The target is chorismate mutase from Streptococcus, possibly a single domain of it.

Target sequence: MQVIIMTSIQNLRNQIDQLDHQLLVLLAQRQQIVEKIGQLKPINSQAAVTAPDRVKQVLLNRQQEAEKLGLSPDVALAIWQTMIEAFTALELKINSNHDLNRK

Starting minibinder: SFSPVERNGVRRLAWLVHIFGVSVDAEDVVRRARSGEYPDPDDLVREVVEEARRSKGPDSMPESEVRFFASAARQVILEVVASQ

Predicted starting complex, target first:
Amino acid sequence: MQVIIMTSIQNLRNQIDQLDHQLLVLLAQRQQIVEKIGQLKPINSQAAVTAPDRVKQVLLNRQQEAEKLGLSPDVALAIWQTMIEAFTALELKINSNHDLNRK
Amino acid sequence: SFSPVERNGVRRLAWLVHIFGVSVDAEDVVRRARSGEYPDPDDLVREVVEEARRSKGPDSMPESEVRFFASAARQVILEVVASQ
Repeated sequence: MQVIIMTSIQNLRNQIDQLDHQLLVLLAQRQQIVEKIGQLKPINSQAAVTAPDRVKQVLLNRQQEAEKLGLSPDVALAIWQTMIEAFTALELKINSNHDLNRK
Repeated sequence: SFSPVERNGVRRLAWLVHIFGVSVDAEDVVRRARSGEYPDPDDLVREVVEEARRSKGPDSMPESEVRFFASAARQVILEVVASQ
């Protein structure tokens, strides 16, 4: 019995590892889009990058989608807050590096 | 000073306060959460939500935003309480 339980847990962990790889692929794709957005916004524009009204709408929409998909709202909140903060920091870094005359 | 859990709670709540455009002092909320003054943490959550609603004045928060903010604030408050 314990061998069957441990094998079942190992199979579930393998499934999680596969899902985590897919999540990384999607995050890498999201990063590419954030980099393009950071390049297109006015240089050194913290207000254009932080965009709190847009962030609020994204957050609310993702929470509604999470509920429909059966994902815990608490899990969704924690992930999206951290992800938005991380990609906002990246976007700010990209946005500040567009000044060709900065030395 | 704040412990690492408490500092993270302040950061998370301050971010939400900024995004939702409300006036709530994130450090004060965390100090109240760790104080032991609220044997039922949901009493603090209700006070914080009311503070947020009042800060909007005539532009009162839609109920979907109230529910989201309440849930998010509750998560922060419970993590701080649990870290004591």

All structures and effects on binding described here are computed predictions, not measurements.

The first variant makes the replacement Phe20Leu in the starting design, our initial reference. Phe20, on the binder's first helix, lies against the target's Lys56 and Leu60. The variant ranks lower, and its placement on the target is uncertain. Leucine is still hydrophobic, so the size or flat face of the ring probably matters.

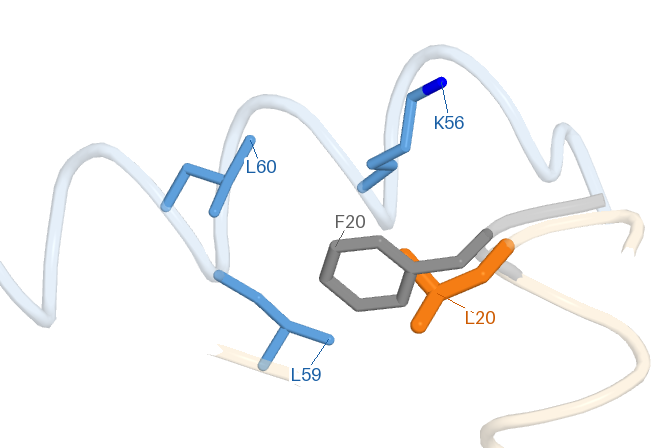
Phe20Leu near the target's Lys56, Leu59 and Leu60, with the old side chain gray, the new one orange and target residues blue. Here and below, any dashes link polar atoms that lie close in one sampled model; the text follows the consensus of the predictions, so the two can differ.

Next comes Arg12Leu + Glu65Asp. Arg12 rests on the target's Gln81 and hydrogen-bonds to it through its backbone, while Glu65, on the binder's fourth helix, contacts the target's Leu60 and forms a salt bridge with Lys56. Predicted affinity falls sharply, and no reliable pose emerges. Aspartate keeps the charge but may lack the reach, and leucine removes a long, charged side chain. Either could be responsible.

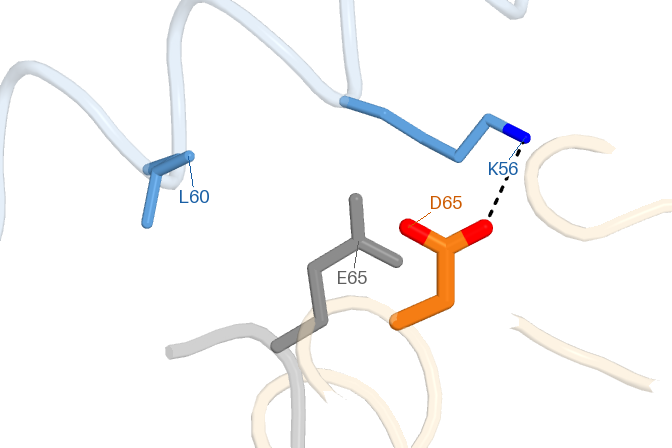
Glu65Asp beside the target's Lys56 and Leu60.

Arg12Tyr + Trp15Asn changes the same arginine along with a tryptophan that spreads over the target's Val55, Leu59, Gln81, Ile84 and Glu85. This variant scores far below the reference and cannot be placed with confidence. A small, polar asparagine would leave that largely hydrophobic patch uncovered, though the loss of Arg12 may contribute too.

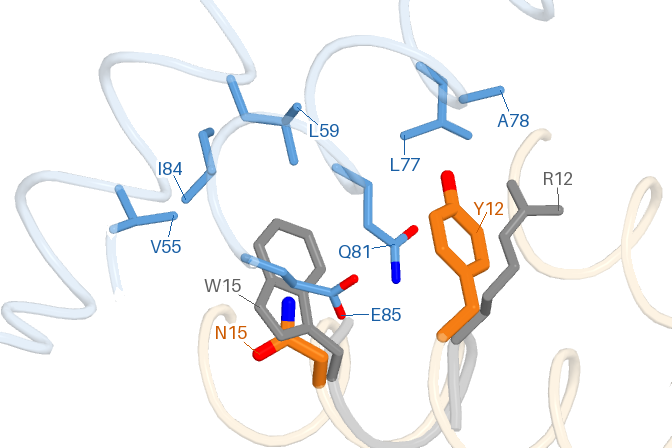
Trp15Asn and Arg12Tyr laid onto the reference pose, near target residues including Val55, Leu59, Gln81 and Glu85.

Trp15Tyr + Phe68Ile pairs that tryptophan with a fourth-helix ring that sits against the target's Leu59, Leu60, Gln63 and Leu77. The ranking is essentially unchanged, and the reference stays. Tyr15 keeps the target's Gln81 and Glu85, and Ile68 keeps Leu60, Gln63 and Leu77. Both positions seem to tolerate a smaller side chain with some nonpolar surface, although the lost contacts would have suggested a cost.

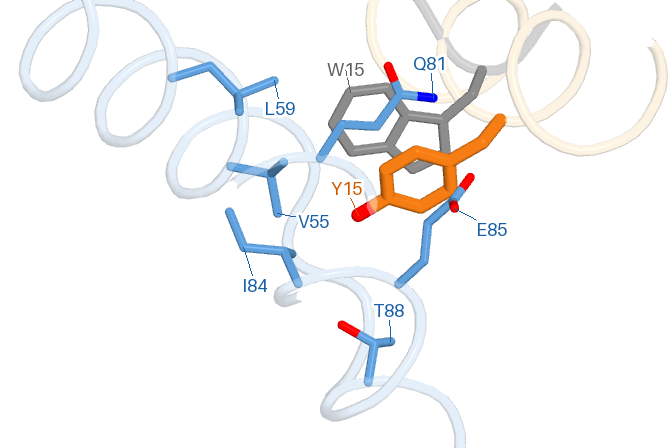
Trp15Tyr among the target's Val55, Leu59, Gln81, Ile84, Glu85 and Thr88.

His18Glu alters a first-helix residue that only grazes the target's Pro52. It scores level with the reference and is not kept. The glutamate makes no lasting contact with the target, as might be expected at the rim of an interface.

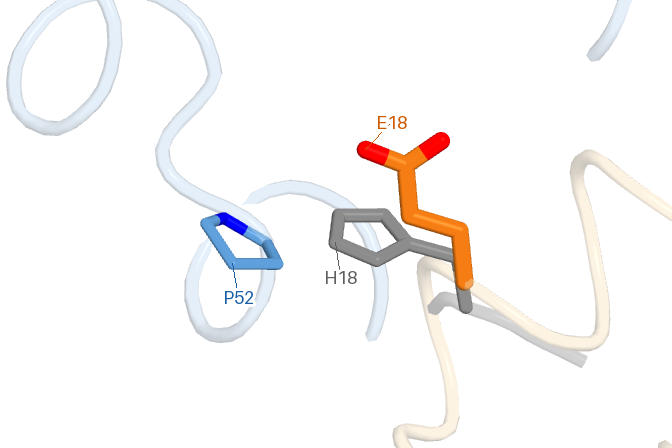
His18Glu near the target's Pro52.

Gln75Arg lengthens a fourth-helix side chain that lightly brushes the target's Asp74, Leu77 and Ala78. Predicted affinity holds about steady, so Gln75 stays. The arginine hydrogen-bonds to the backbone of the target's Asp74 and leans on Ala78, but these added contacts bring no evident gain.

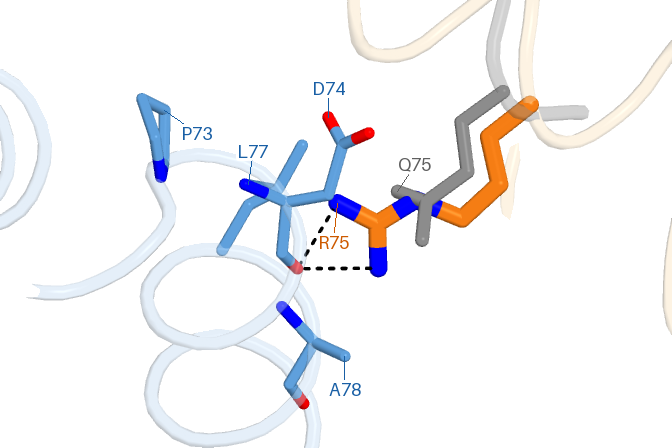
Gln75Arg with the target's Pro73, Asp74, Leu77 and Ala78.

In His18Lys + Ile19Glu, the rim histidine changes together with an isoleucine nestled against the target's Pro52, Val55 and Lys56. The pair underperforms in silico, leaving the pose in doubt. A charge facing proline and valine is the likelier problem, since position 18 has already tolerated a charged residue, but lysine there is not tested alone.

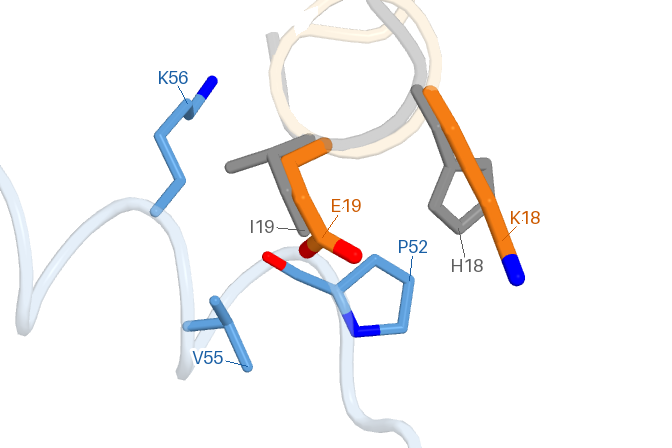
Ile19Glu and His18Lys near the target's Pro52, Val55 and Lys56.

Arg12Thr + Phe20Gly + Phe68Ser + Gln75His reaches across both binding helices. It replaces the arginine on the target's Gln81, both rings that meet Leu60, and the glutamine near Ala78. The variant ranks far worse, with no dependable binding arrangement. Glycine and serine strip away much nonpolar surface, and glycine can weaken a helix, but the blame cannot be divided among the replacements.

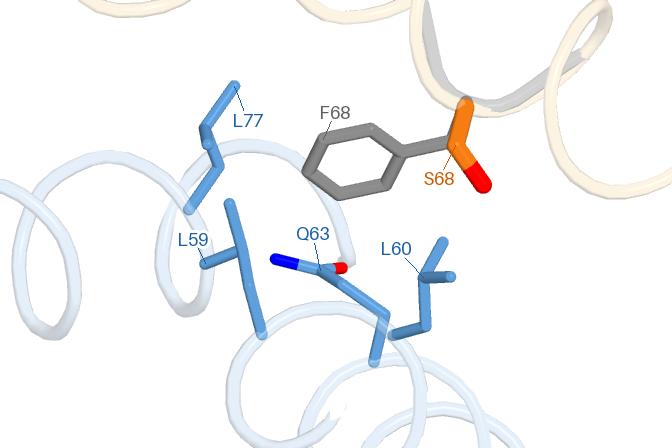
Phe68Ser laid onto the reference pose, facing the target's Leu59, Leu60, Gln63 and Leu77.

Arg11Tyr + Phe20Leu changes an arginine that forms a salt bridge with the target's Glu85, plus the ring on Lys56 and Leu60. It ranks lower, and its position on the target is unresolved. Phe20Leu does this by itself, so we learn little about Arg11.

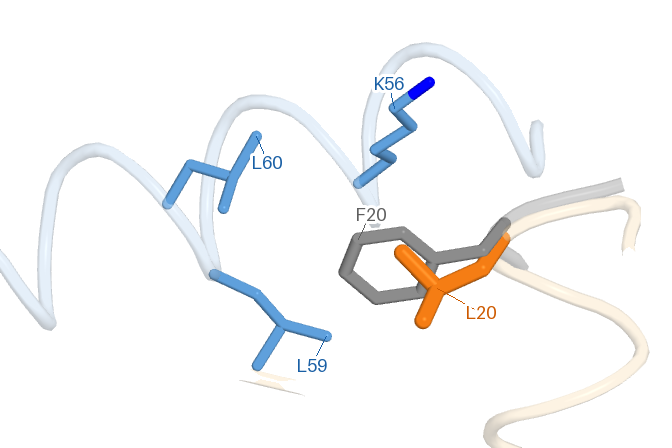
Phe20Leu beside the target's Lys56, Leu59 and Leu60.

Phe20Lys + Phe68Tyr alters both binder rings that contact the target's Leu60. Predicted affinity drops steeply, and no trustworthy pose is found. Lysine would bring a positive charge close to the target's Lys56, while tyrosine's hydroxyl may fit poorly among the nearby leucines. Their effects cannot be separated.

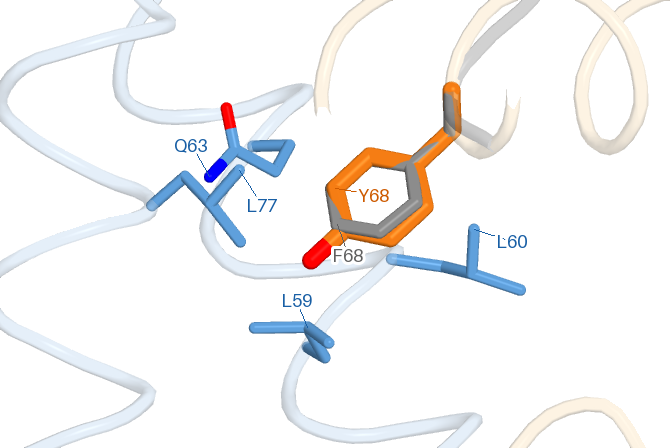
Phe68Tyr laid onto the reference pose, with the target's Leu59, Leu60, Gln63 and Leu77.

Now consider Trp15Phe + Leu16Trp + His18Val + Ser71Ala. Trp15 covers the target patch around Val55 and Ile84, Leu16 and His18 just reach the target's Gln81 and Pro52 respectively, and Ser71 hydrogen-bonds to its Asp74. This variant outperforms the reference in silico and takes its place.

The pose shifts. Trp16 takes over the target's Val55, Leu59, Gln81, Ile84 and Glu85, adding a hydrogen bond to Glu85, while Phe15 lies on Ile84, Glu85 and Thr88. Ala71 meets the target's Leu77, and Val18 stays peripheral. The salt bridge to the target's Glu85 passes from Arg11 to Arg12, a backbone hydrogen bond to Gln81 now comes from Phe68 instead of Arg12, and Ile19 leaves Lys56. Adjacent rings plausibly cover this surface better than a lone tryptophan, though no single replacement can claim the gain.

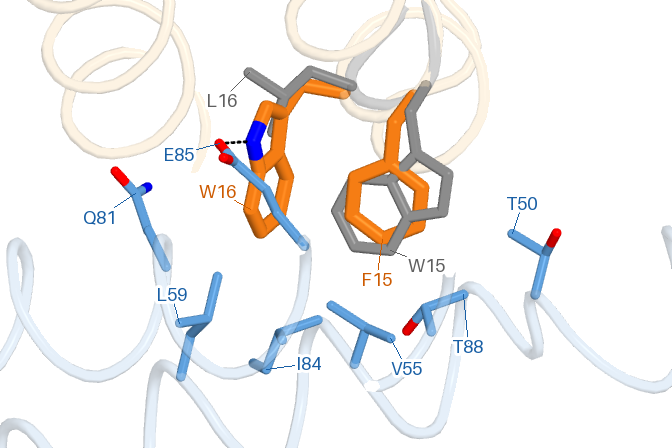
Trp15Phe and Leu16Trp, with the earlier binder laid onto the new pose, near target residues including Val55, Leu59, Ile84, Glu85 and Thr88.

On this new reference, Arg11Glu + Ala72Val changes residues with only glancing contacts, to the target's Ala89 and Gln81 respectively. The result scores below the reference. Glu11 finds no steady partner. Val72 presses on the target's Gln81, as does Phe68, and Gln75 gains a hydrogen bond to it. However, Phe68 loses its backbone bond to that residue and its contacts with the target's Leu60 and Gln63. The bulkier valine may nudge the helix aside, or Glu11 may be unfavorable near the target's Glu85.

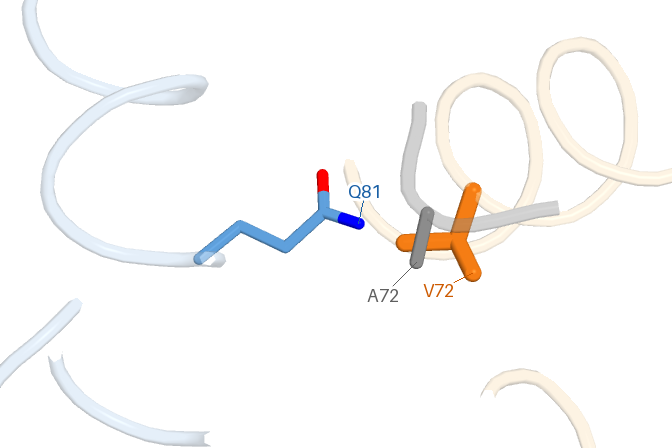
Ala72Val next to the target's Gln81.

Phe20Leu + Phe68Ile trims the ring on the target's Lys56 and the ring spanning Leu59, Leu60, Gln63 and Leu77. Predicted affinity falls. Leu20 still reaches the target's Lys56, but Ile68 keeps only Leu60 and Leu77 and lacks the backbone bond to Gln81. Trp16 also loses the target's Ile84. Looser packing is a reasonable explanation, and Phe20Leu was already unfavorable alone in the starting design.

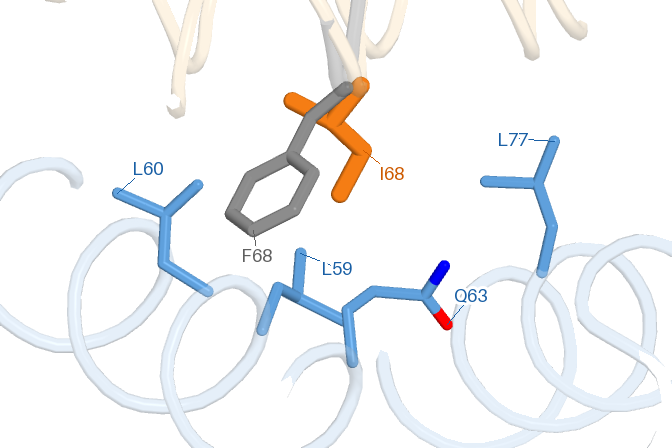
Phe68Ile, with the reference binder laid onto the variant's pose, near the target's Leu59, Leu60, Gln63 and Leu77.

Phe68Asn + Val80Ile changes that same fourth-helix ring and a valine with no regular target contact. The variant ranks higher and becomes the reference. Asn68 gives up the target's Leu59 and Leu60 but hydrogen-bonds to Gln63, keeping both the Leu77 contact and the backbone bond to Gln81. A well-placed amide may make up for the lost nonpolar surface. Ile80 remains away from the target but could help the binder's own packing, so the credit is uncertain.

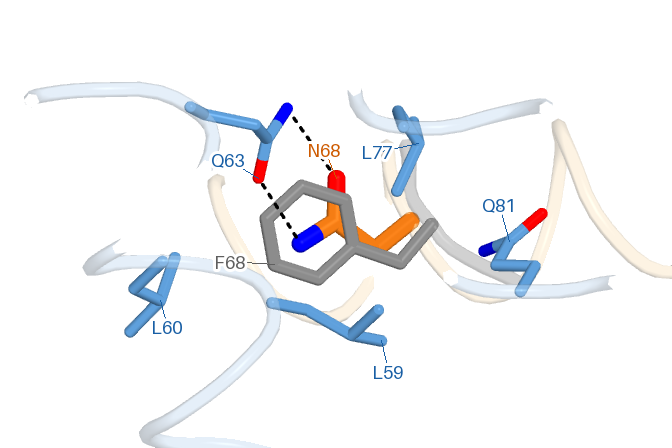
Phe68Asn among the target's Leu59, Leu60, Gln63, Leu77 and Gln81.

Arg12Tyr + Phe15Tyr + Glu65Trp + Asn68His replaces the residues that form salt bridges with the target's Glu85 and Lys56, the ring on Ile84 and Thr88, and the amide bonded to Gln63. It ranks much lower and yields no convincing pose. Losing both charge pairs is a plausible cause, as is crowding by the new rings.

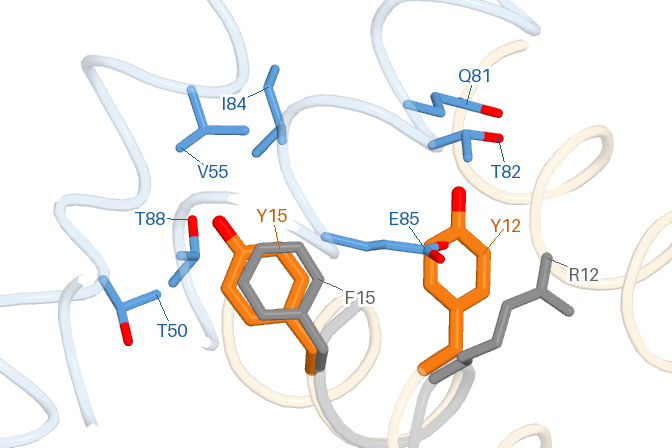
Phe15Tyr and Arg12Tyr laid onto the reference pose, near target residues including Gln81, Ile84, Glu85 and Thr88.

Gln75Arg is tried again, now that the glutamine skims the target's Ala78, Gln81 and Thr82. Predicted affinity rises, and the replacement is kept. Arg75 lies along the target's Gln81 and hydrogen-bonds to it, although Phe15 loses contact with Glu85 and Ile19 with Thr50. The same replacement was neutral in the starting design, so the shifted pose has probably brought a more useful partner within reach.

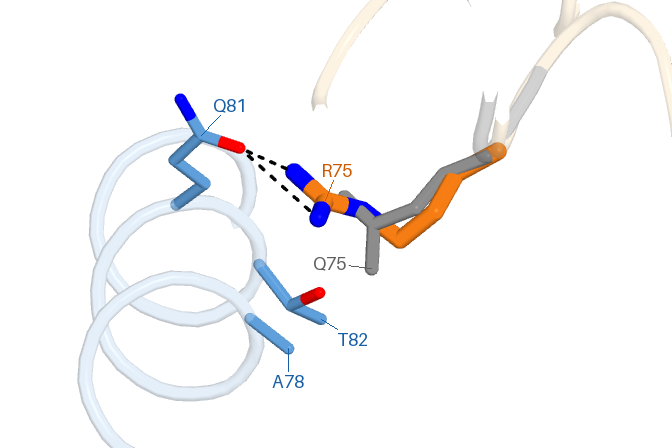
Gln75Arg with the target's Ala78, Gln81 and Thr82.

This last variant is the best overall, ranking far above the start with a confidently predicted interface. It carries Trp15Phe + Leu16Trp + His18Val + Phe68Asn + Ser71Ala + Gln75Arg + Val80Ile.

Final sequence: SFSPVERNGVRRLAFWVVIFGVSVDAEDVVRRARSGEYPDPDDLVREVVEEARRSKGPDSMPESEVRNFAAAARRVILEIVASQ

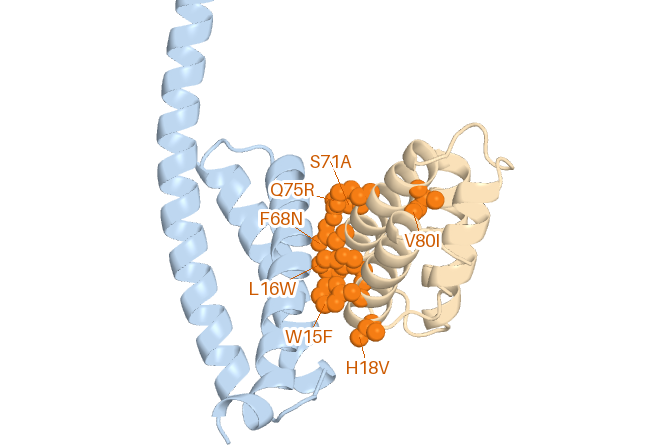
The final complex, with the target pale blue, the binder pale orange and side chains that differ from the start as orange spheres.

For this target, the predictions favor a hydrophobic first helix supported by well-matched polar contacts. Binder positions 15 and 16 suit aromatic rings, with phenylalanine on the target's Ile84 and Thr88 and tryptophan across Val55, Leu59, Gln81 and Glu85. Position 19 suits a nonpolar side chain against the target's Pro52 and Val55, and position 20 favors phenylalanine over leucine against Lys56. Arg12 and Glu65 supply long, charged partners for the target's Glu85 and Lys56. On the fourth helix, the favored design has an amide at 68 for the target's Gln63, alanine at 71 against Leu77 and, in this pose, arginine at 75 for Gln81.

The predictions discourage shrinking Phe20, putting a charge at 19 or 20, and replacing Arg12 or Glu65, though only Phe20Leu is tested alone. They also caution against judging a replacement by its added contacts, since its value can depend on how the rest of the binder sits.